# Nanobody variants against ribosome-binding factor A

The target was ribosome-binding factor A from Methanomethylovorans.

Target sequence: MSTLSPLYDEKLQQIKAILLETFAGEDVRIIRIDLDKRGYSHNSTEIAIGILSRSQGDRKKLIDSMEKIGKINFPYTMDLIDLSRVSESLRAQLLEDGEVWKDWK

Starting nanobody, numbered sequentially along the chain: EVQLLESGGGEVQPGGSLRLSCAASGFTFSDFAMSWYRQAPGKQREWVSVIFGDGETYYAESVKGRFTISRDNAKNTLYLQMSSLRAEDTAVYYCAKHLDPDTVMGVYWGQGTLVTVKP

Predicted structure:
């Protein structure tokens, strides 16, 4: 991460707070994905977050999170990725050097 | 090379209907979740609806009950049937391909098709 702006940091913390609340009590990992890791081209993605569950991911919670985050007024685009359902090789790639926001219980 | 081409946009009166199409190529269409997003002038791109690889669908609350997402895997085409349209539905609508059949957000977008609902 090069230079962070105060607005970027503020909005990122708001997104983090929503995800931590939504998945409170769940046995999941929440990881901020390193954009350099994926072949995430700058196809308008500026923030990428992964959720990893021990079983199949809870799609309803992910959709609910997306809708809550969508109410934040910010000038950045983001992706929310269900790491429980992606291929094993993509999961490993996306987890490399990611920032852990929430870890397993 | 992934290509997504949206069509079917146009002008419509409030309460009207439109059907958007997205022709997809360059990937095995049936293997991926697909979604619609929209962007009104001066606003952020917002998610509208998703159809996952297993056919399960979800909708943004603002469009639930009015819009229907569907796919025709034989034609490599994604659809959005819009009804009961309102002025606030005016936006450029984007088809999006996800990374996998089960990811919740689109990563690759087309150029979009404009829907204008007259006030």
């Amino acid at each position: 991460m090069s230079t962070l702006s105060p607005l970027y940091d503020e909005k990122l913390q708001q997104i983090k707070a929503i995800l931590l609340e939504t998945f409170a009590g769940e046995d999941v990992r929440i990881i901020r994905i390193d954009l350099d890791k994926r072949g995430y081209s700058h196809n308008s993605t500026e923030i990428a977050i992964g959720i990893l569950s021990r079983s199949q991911g809870d799609r309803k919670k992910l959709i609910d999170s997306m809708e809550k985050i969508g109410k934040i007024n910010f000038p950045y685009t983001m992706d929310l990725i269900d790491l429980s359902r992606v291929s094993e090789s993509l999961r490993a790639q996306l987890l490399e050097d990611g920032e852990v926001w929430k870890d397993w219980k | 090379e992934v290509q997504l081409l949206e069509s079917g946009g146009g002008e419509v009166q409030p309460g009207g209907s439109l059907r958007l199409s997205c022709a997809a190529s360059g990937f095995t269409f049936s293997d991926f979740a697909m979604s619609w997003y929209r962007q009104a002038p001066g606003k952020q791109r917002e998610w509208v609806s998703v159809i996952f690889g297993d056919g399960e669908t979800y909708y943004a609350e603002s469009v639930k009950g009015r819009f229907t997402i569907s796919r025709d895997n034989a034609k490599n085409t994604l659809y959005l049937q819009m009804s009961s349209l309102r002025a606030e539905d005016t936006a450029v609508y984007y088809c999006a391909k996800h990374l996998d059949p089960d990811t919740v957000m689109g990563v690759y977008w087309g150029q979009g098709t404009l829907v204008t609902v007259k006030p």

All structures and changes in binding described here were computed predictions, with nothing measured in the lab.

## 1. F52W/V107S

F52W/V107S left predicted binding about the same as in the starting design, which remained the parent. In CDR2, W52 kept the contact that F52 had made with target R59 and also reached I63. In CDR3, V107 had rested against target Y40, whereas S107 only grazed T45, M78 and D79. Binder D102 also lost its salt bridge to target R59, so gains and losses may have cancelled.

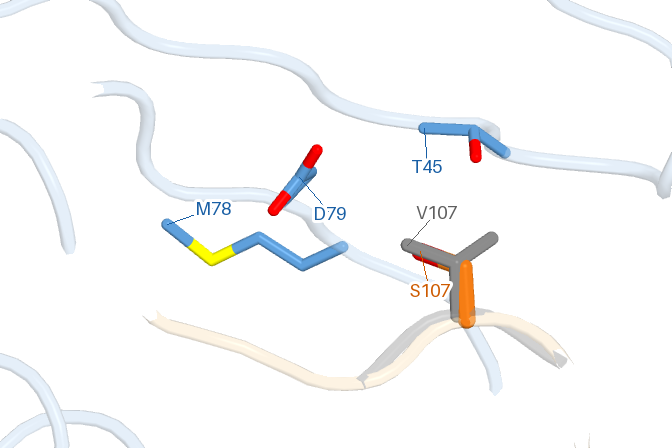
V107S near target T45, M78 and D79, with the old binder laid onto the new pose, the old side chain in gray, the new in orange and target residues in blue. Only one of the repeated predictions is pictured each time, with dashes for its possible hydrogen bonds; some don't hold up in repeat predictions, and the text doesn't count them.

## 2. Y58F/G106H

Y58F/G106H was predicted to boost binding and became the parent. Without the hydroxyl, F58 in CDR2 still lay against target R59 and I63 and added K60. In CDR3, G106 had only brushed target D79, while H106 hydrogen-bonded to T45 and D79 and paired its backbone with that of M78. Filling this polar site plausibly helped, although neither substitution was tested alone.

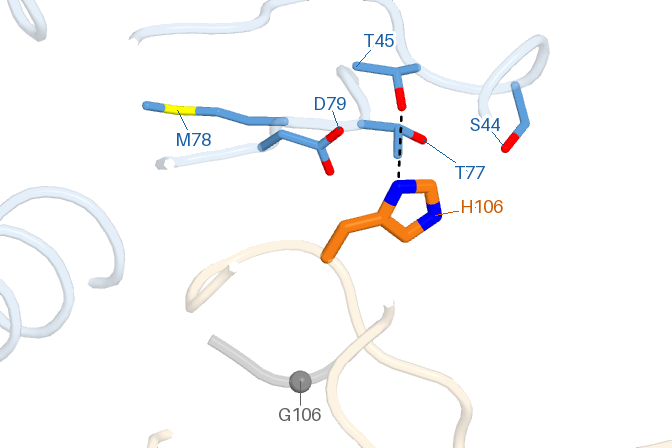
G106H among target T45, M78 and D79, with the old binder laid onto the new pose.

## 3. L99N/D102E

Predicted binding was improved by the CDR3 pair L99N/D102E, which was carried forward. L99 had leaned on target H42, and N99 instead hydrogen-bonded to target D79. Like the aspartate before it, E102 paired its backbone with target D82 and touched R85, but it also reached V86 and formed a salt bridge with R59 that the parent lacked. The longer side chain probably eased access to the arginine, despite bringing its charge near target D82.

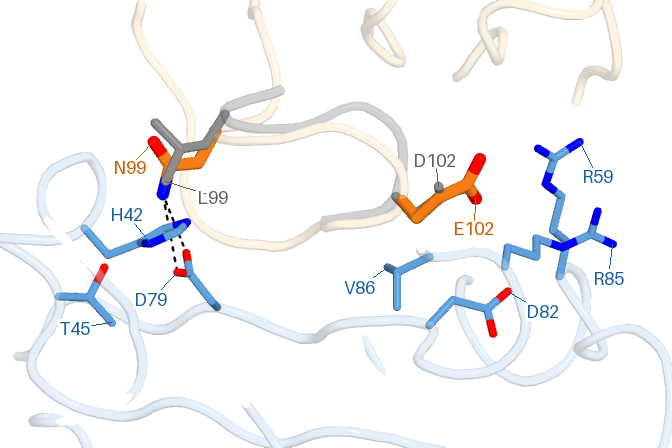
L99N and D102E with target H42, R59, D79, D82, R85 and V86.

## 4. F58Y/E102G

With F58Y/E102G, predicted binding was sharply reduced. Y58 touched the same target residues as F58. G102 preserved the backbone bond to target D82 but had no side chain to engage R59, R85 or V86. Binder V50 and F52 also came away from target I63, and binder N99 lost its bond to target D79. Backbone pairing at 102 may be insufficient alone, though the restored hydroxyl at 58 could have contributed.

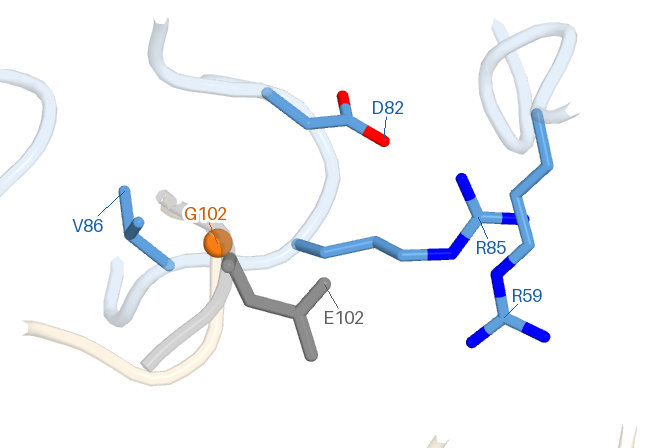
E102G beside target R59, D82, R85 and V86.

## 5. F58S/N99D

F58S/N99D was predicted to diminish binding greatly. The mutant could not be placed reliably on the target, leaving only the parent's contacts as a guide. Serine removed the ring that had covered target R59, K60 and I63, and aspartate put a negative charge where N99 had bonded to target D79. Lost packing and repulsion between acids were both plausible causes.

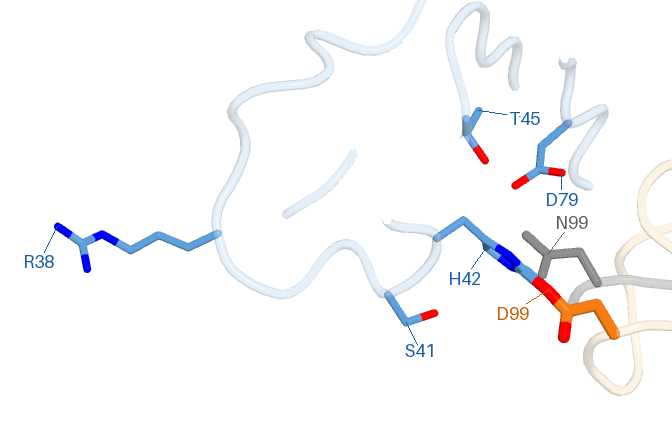
N99D with target R38, H42, T45 and D79.

## 6. F52I/D54I

The CDR2 mutant F52I/D54I had far weaker predicted binding, and its position on the target was uncertain. In the parent, F52 lay against target R59 and I63 while D54 formed a salt bridge with that arginine. Isoleucine offers neither a flat ring nor a negative charge, which may explain why it served poorly around a guanidinium group.

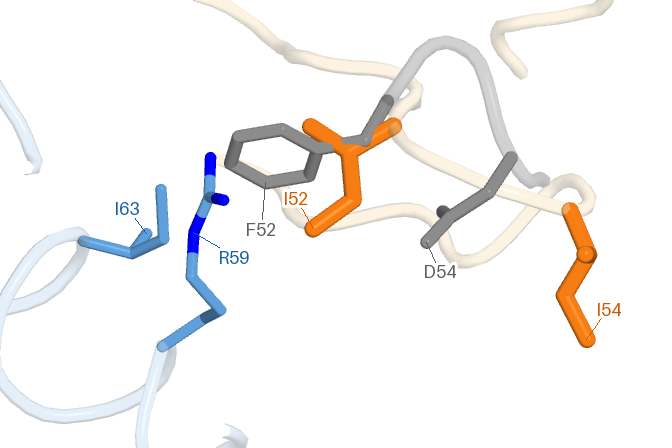
F52I and D54I near target R59 and I63.

## 7. F52N/E56D

Predicted binding fell steeply with F52N/E56D, and no dependable complex emerged. Asparagine replaced the ring over target R59 and I63 with a small polar group. Aspartate kept the charge with which binder E56 had paired with target R59, but shortened its reach. Either change could have loosened the hold of CDR2 on this helix.

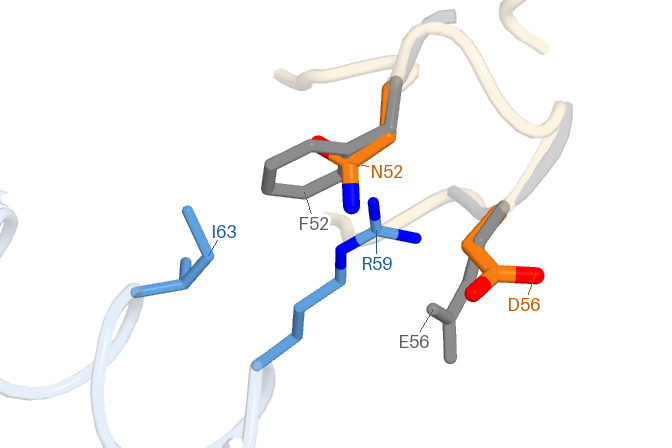
F52N and E56D near target R59 and I63, with the mutant laid onto the parent's pose.

## 8. F58W/H98I

F58W/H98I greatly reduced predicted binding and left the new contacts unresolved. F58 had fitted against target R59, K60 and I63, where tryptophan may have been too bulky. H98 in CDR3 had only skimmed target M66, so any harm from isoleucine there might have come through the shape of the loop.

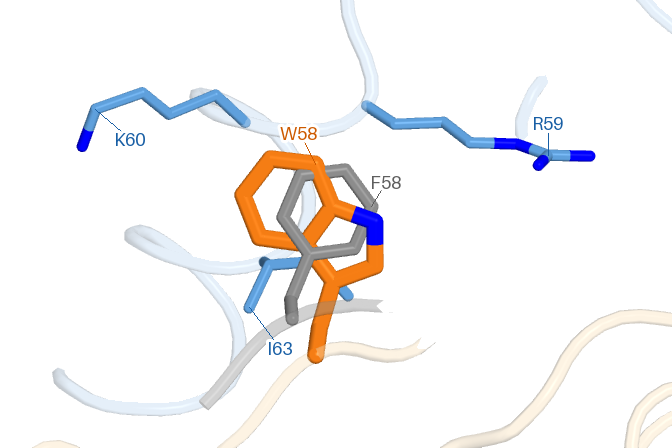
F58W with target R59, K60 and I63.

## 9. V104A/M105L

V104A/M105L was predicted to diminish binding severely. V104 had nestled among target L62, M66 and L80; alanine kept the backbone bond to L80 but no longer packed against it. L105 retained methionine's contacts with target M66 and M78 while trading I69 for L80. Next door, binder H106 lost its backbone bond to target M78. This hydrophobic patch seemed sensitive to shape, since both new side chains were still nonpolar.

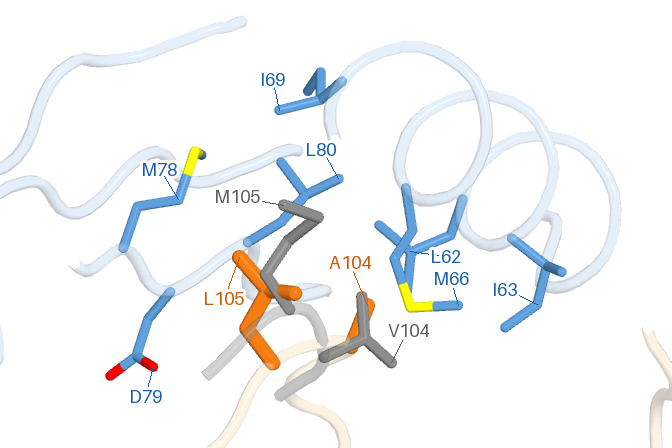
V104A and M105L among target L62, M66, I69, M78 and L80.

## 10. F58T/D100Y

For F58T/D100Y, predicted binding was much reduced. T58 touched target I63 but gave up R59 and K60, and binder F52 slipped off target I63. In CDR3, D100 had formed a salt bridge with target R38 while sitting near the like-charged D79, whereas Y100 rested on target L90. Thinner packing on the helix was a likely cost, but the tyrosine's effect could not be separated from it.

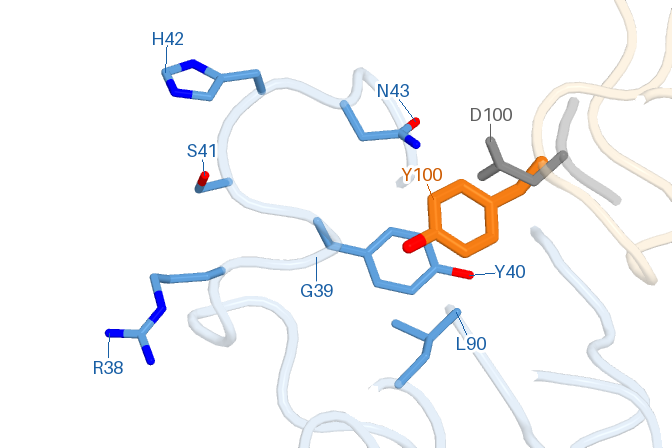
D100Y with target R38, Y40, H42 and L90.

## 11. E102R/T103H

E102R/T103H brought a large drop in predicted binding. R102 kept the backbone bond to target D82 and the contacts with R85 and V86, but the reversed charge ended the salt bridge to R59. H103 packed against target D79 and I81 as threonine had, adding a hydrogen bond to D79. Meanwhile, binder N99 and H106 lost their bonds to target D79 and M78, respectively. The losses apparently outweighed the new bond.

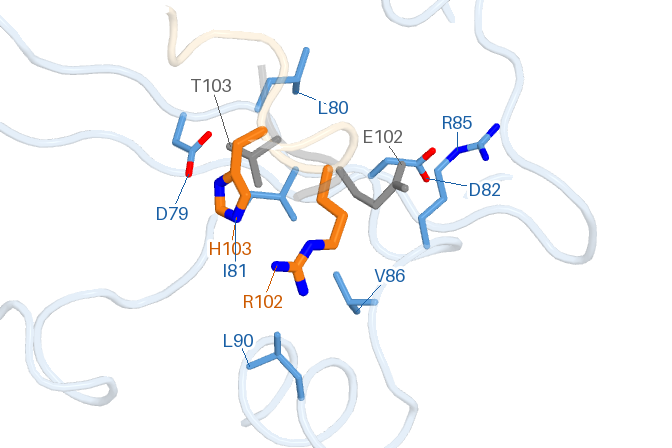
E102R and T103H along target D79, I81, D82, R85 and V86.

## 12. F58Y/E102L

Predicted binding was strongly reduced in F58Y/E102L. Y58 stayed against target R59 and K60 but left I63. L102 touched only target V86, giving up R85, the salt bridge to R59 and the backbone bond to D82. As with glycine and arginine, the result suggested a need for the acid at 102, although each of those mutants carried another substitution.

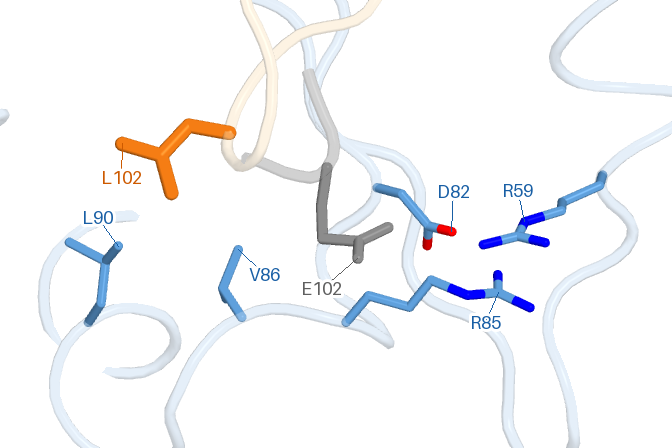
E102L near target R59, D82, R85 and V86.

## 13. F58L/V104T

F58L/V104T was predicted to diminish binding markedly and gave no trustworthy arrangement of the two proteins. Leucine removed the aromatic face that had met target R59, K60 and I63. Threonine resembles valine in shape but would bring a hydroxyl among target L62, M66 and L80, where burying it without a partner could be costly.

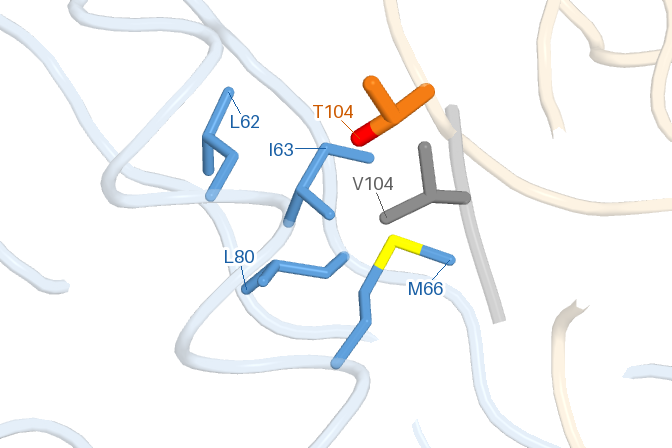
V104T with target L62, I63, M66 and L80.

## 14. D54T/N99R

D54T/N99R lowered predicted binding by a wide margin. The salt bridge from binder D54 to target R59 became a hydrogen bond from a neutral threonine. R99 bonded to target T45 instead of D79, forming no salt bridge with that acid despite its positive charge. Weaker attraction to target R59 and a poor fit for the long arginine may both have mattered.

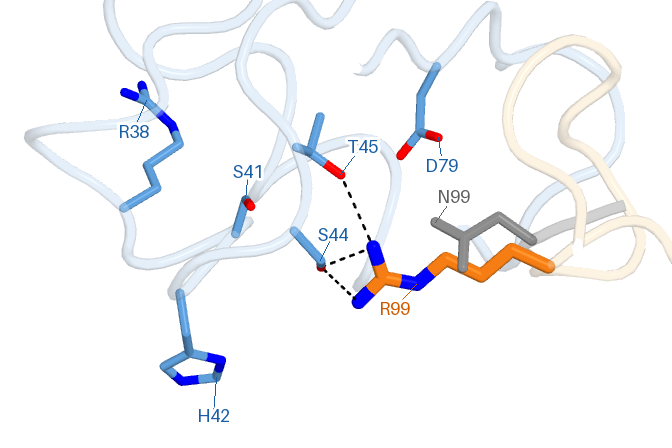
N99R among target R38, H42, T45 and D79.

## 15. D100F/M105G

Predicted binding was essentially unchanged by D100F/M105G, and the parent was retained. F100 gave up the salt bridge to target R38, removed the like charge near D79 and settled against L35, Y40 and L94. G105 lost nearly all of methionine's packing with target M66, I69 and M78, and binder V104 stopped packing against target L80. A hydrophobic gain at 100 may have offset the loss at 105.

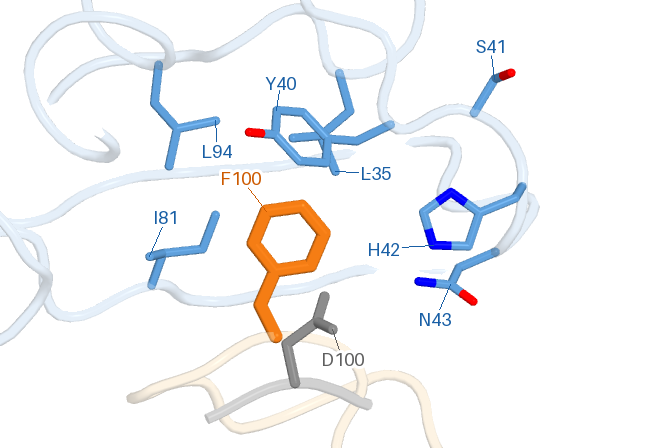
D100F with target L35, Y40, I81 and L94.

## 16. V50Y/F52Y

V50Y/F52Y was predicted to diminish binding. In CDR2, Y50 kept valine's contact with target I63 and extended to M66, while Y52 held on to target R59 but lost I63. The neighboring tyrosines may have crowded each other, though this exchange of contacts did not clearly explain the decline.

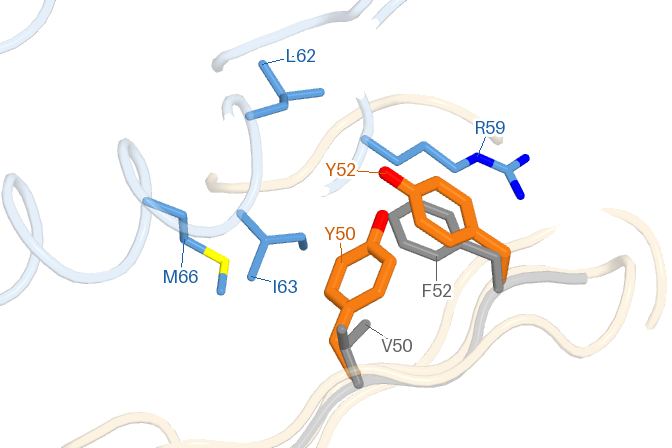
V50Y and F52Y beside target R59, I63 and M66.

## 17. F52Q/F58Y

With F52Q/F58Y, predicted binding was far lower, and the modelled complex was too uncertain to interpret. Both parental phenylalanines had lain against target R59 and I63. Glutamine removed one ring and tyrosine added a hydroxyl to the other. Because Y58 had allowed a defined interface in other variants, position 52 was the likelier source of disruption.

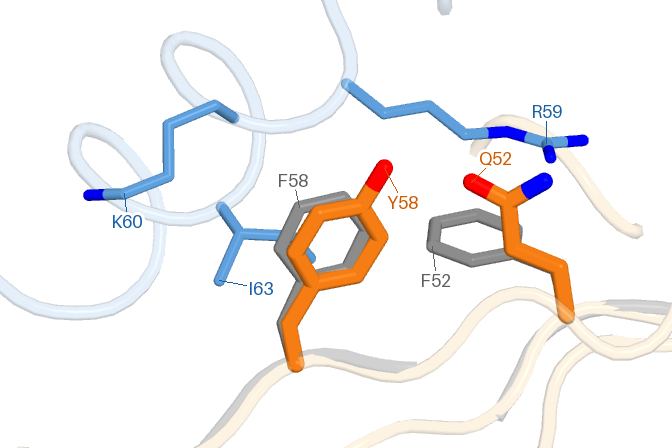
F52Q and F58Y near target R59, K60 and I63, with the mutant laid onto the parent's pose.

## 18. D100L/T103S

D100L/T103S improved predicted binding and became the parent. L100 exchanged the salt bridge to target R38 for packing against L35, Y40 and I81, and removed a negative charge from beside D79. T103 had packed against target D79 and I81; S103 kept the latter contact and hydrogen-bonded to the acid. Binder N99 switched from target D79 to the backbone of Y40, and the backbone of binder M105 gained a bond to target D79. Together, the substitutions appeared to suit both the nonpolar patch and the adjacent acid.

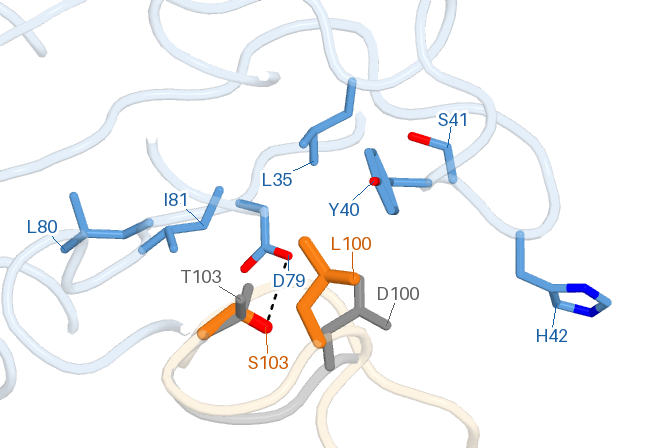
D100L and T103S among target L35, Y40, D79 and I81.

## 19. E102D/S103V

Predicted binding was reduced by E102D/S103V. D102 kept the backbone bond to target D82 and the contact with R85, but lost V86 and the salt bridge to R59. V103 lay against target D79 and I81 without serine's hydrogen bond, and binder N99 returned to target D79. Binder L100 and M105 also lost touch with target L35 and M78, respectively. The shorter acid and the missing hydroxyl were both reasonable explanations.

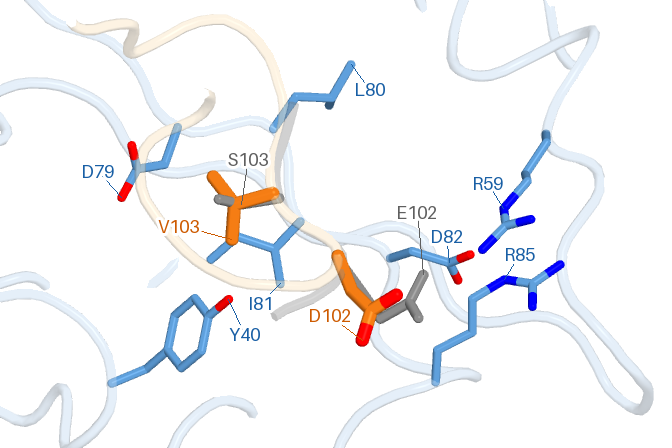
E102D and S103V with target R59, D79, I81, D82 and R85.

## The resulting design

The best design was mutant 18, which carried Y58F/L99N/D100L/D102E/T103S/G106H relative to the start. Its predicted binding was greatly improved over the starting nanobody, and its interface was modelled with confidence.

Final sequence: EVQLLESGGGEVQPGGSLRLSCAASGFTFSDFAMSWYRQAPGKQREWVSVIFGDGETFYAESVKGRFTISRDNAKNTLYLQMSSLRAEDTAVYYCAKHNLPESVMHVYWGQGTLVTVKP

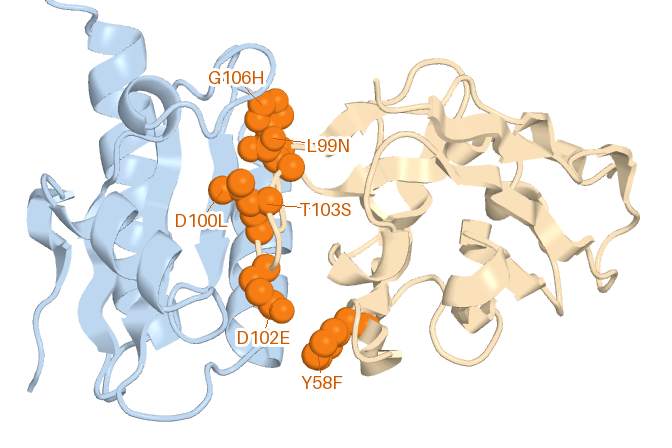
The whole final complex, with the target in pale blue, the binder in pale orange and side chains that differ from the start as orange spheres.

## What this target wants from a binder

Substitutions always came in pairs, so preferences at single positions remained inferences. On the target helix bearing R59 and I63, the predictions favored rings backed by acids. Binder F52 and F58 covered both residues, binder D54 and E56 formed salt bridges with the arginine, and V50 and framework W47 extended the binder's nonpolar surface.

Along the target strand from M78 to D82, the predictions favored a CDR3 that paired its backbone through positions 102, 104 and 106. The preferred side chains were a glutamate at 102, long enough to reach target R59, and nonpolar V104 and M105 against target M66 and L80. They also included a hydrophobic residue at 100 facing target L35 and Y40, and hydrogen-bonding N99, S103 and H106 for the target's Y40 backbone, D79 and T45, respectively.

The predictions disfavored mutants that removed the rings at binder positions 52 or 58, neutralized or shortened the acids around target R59, placed a charge at 99, or made 104 smaller or polar. Loss of the binder's M105 side chain was tolerated alongside D100F, but no mutant that changed V104 or replaced E102 matched its parent in predicted binding.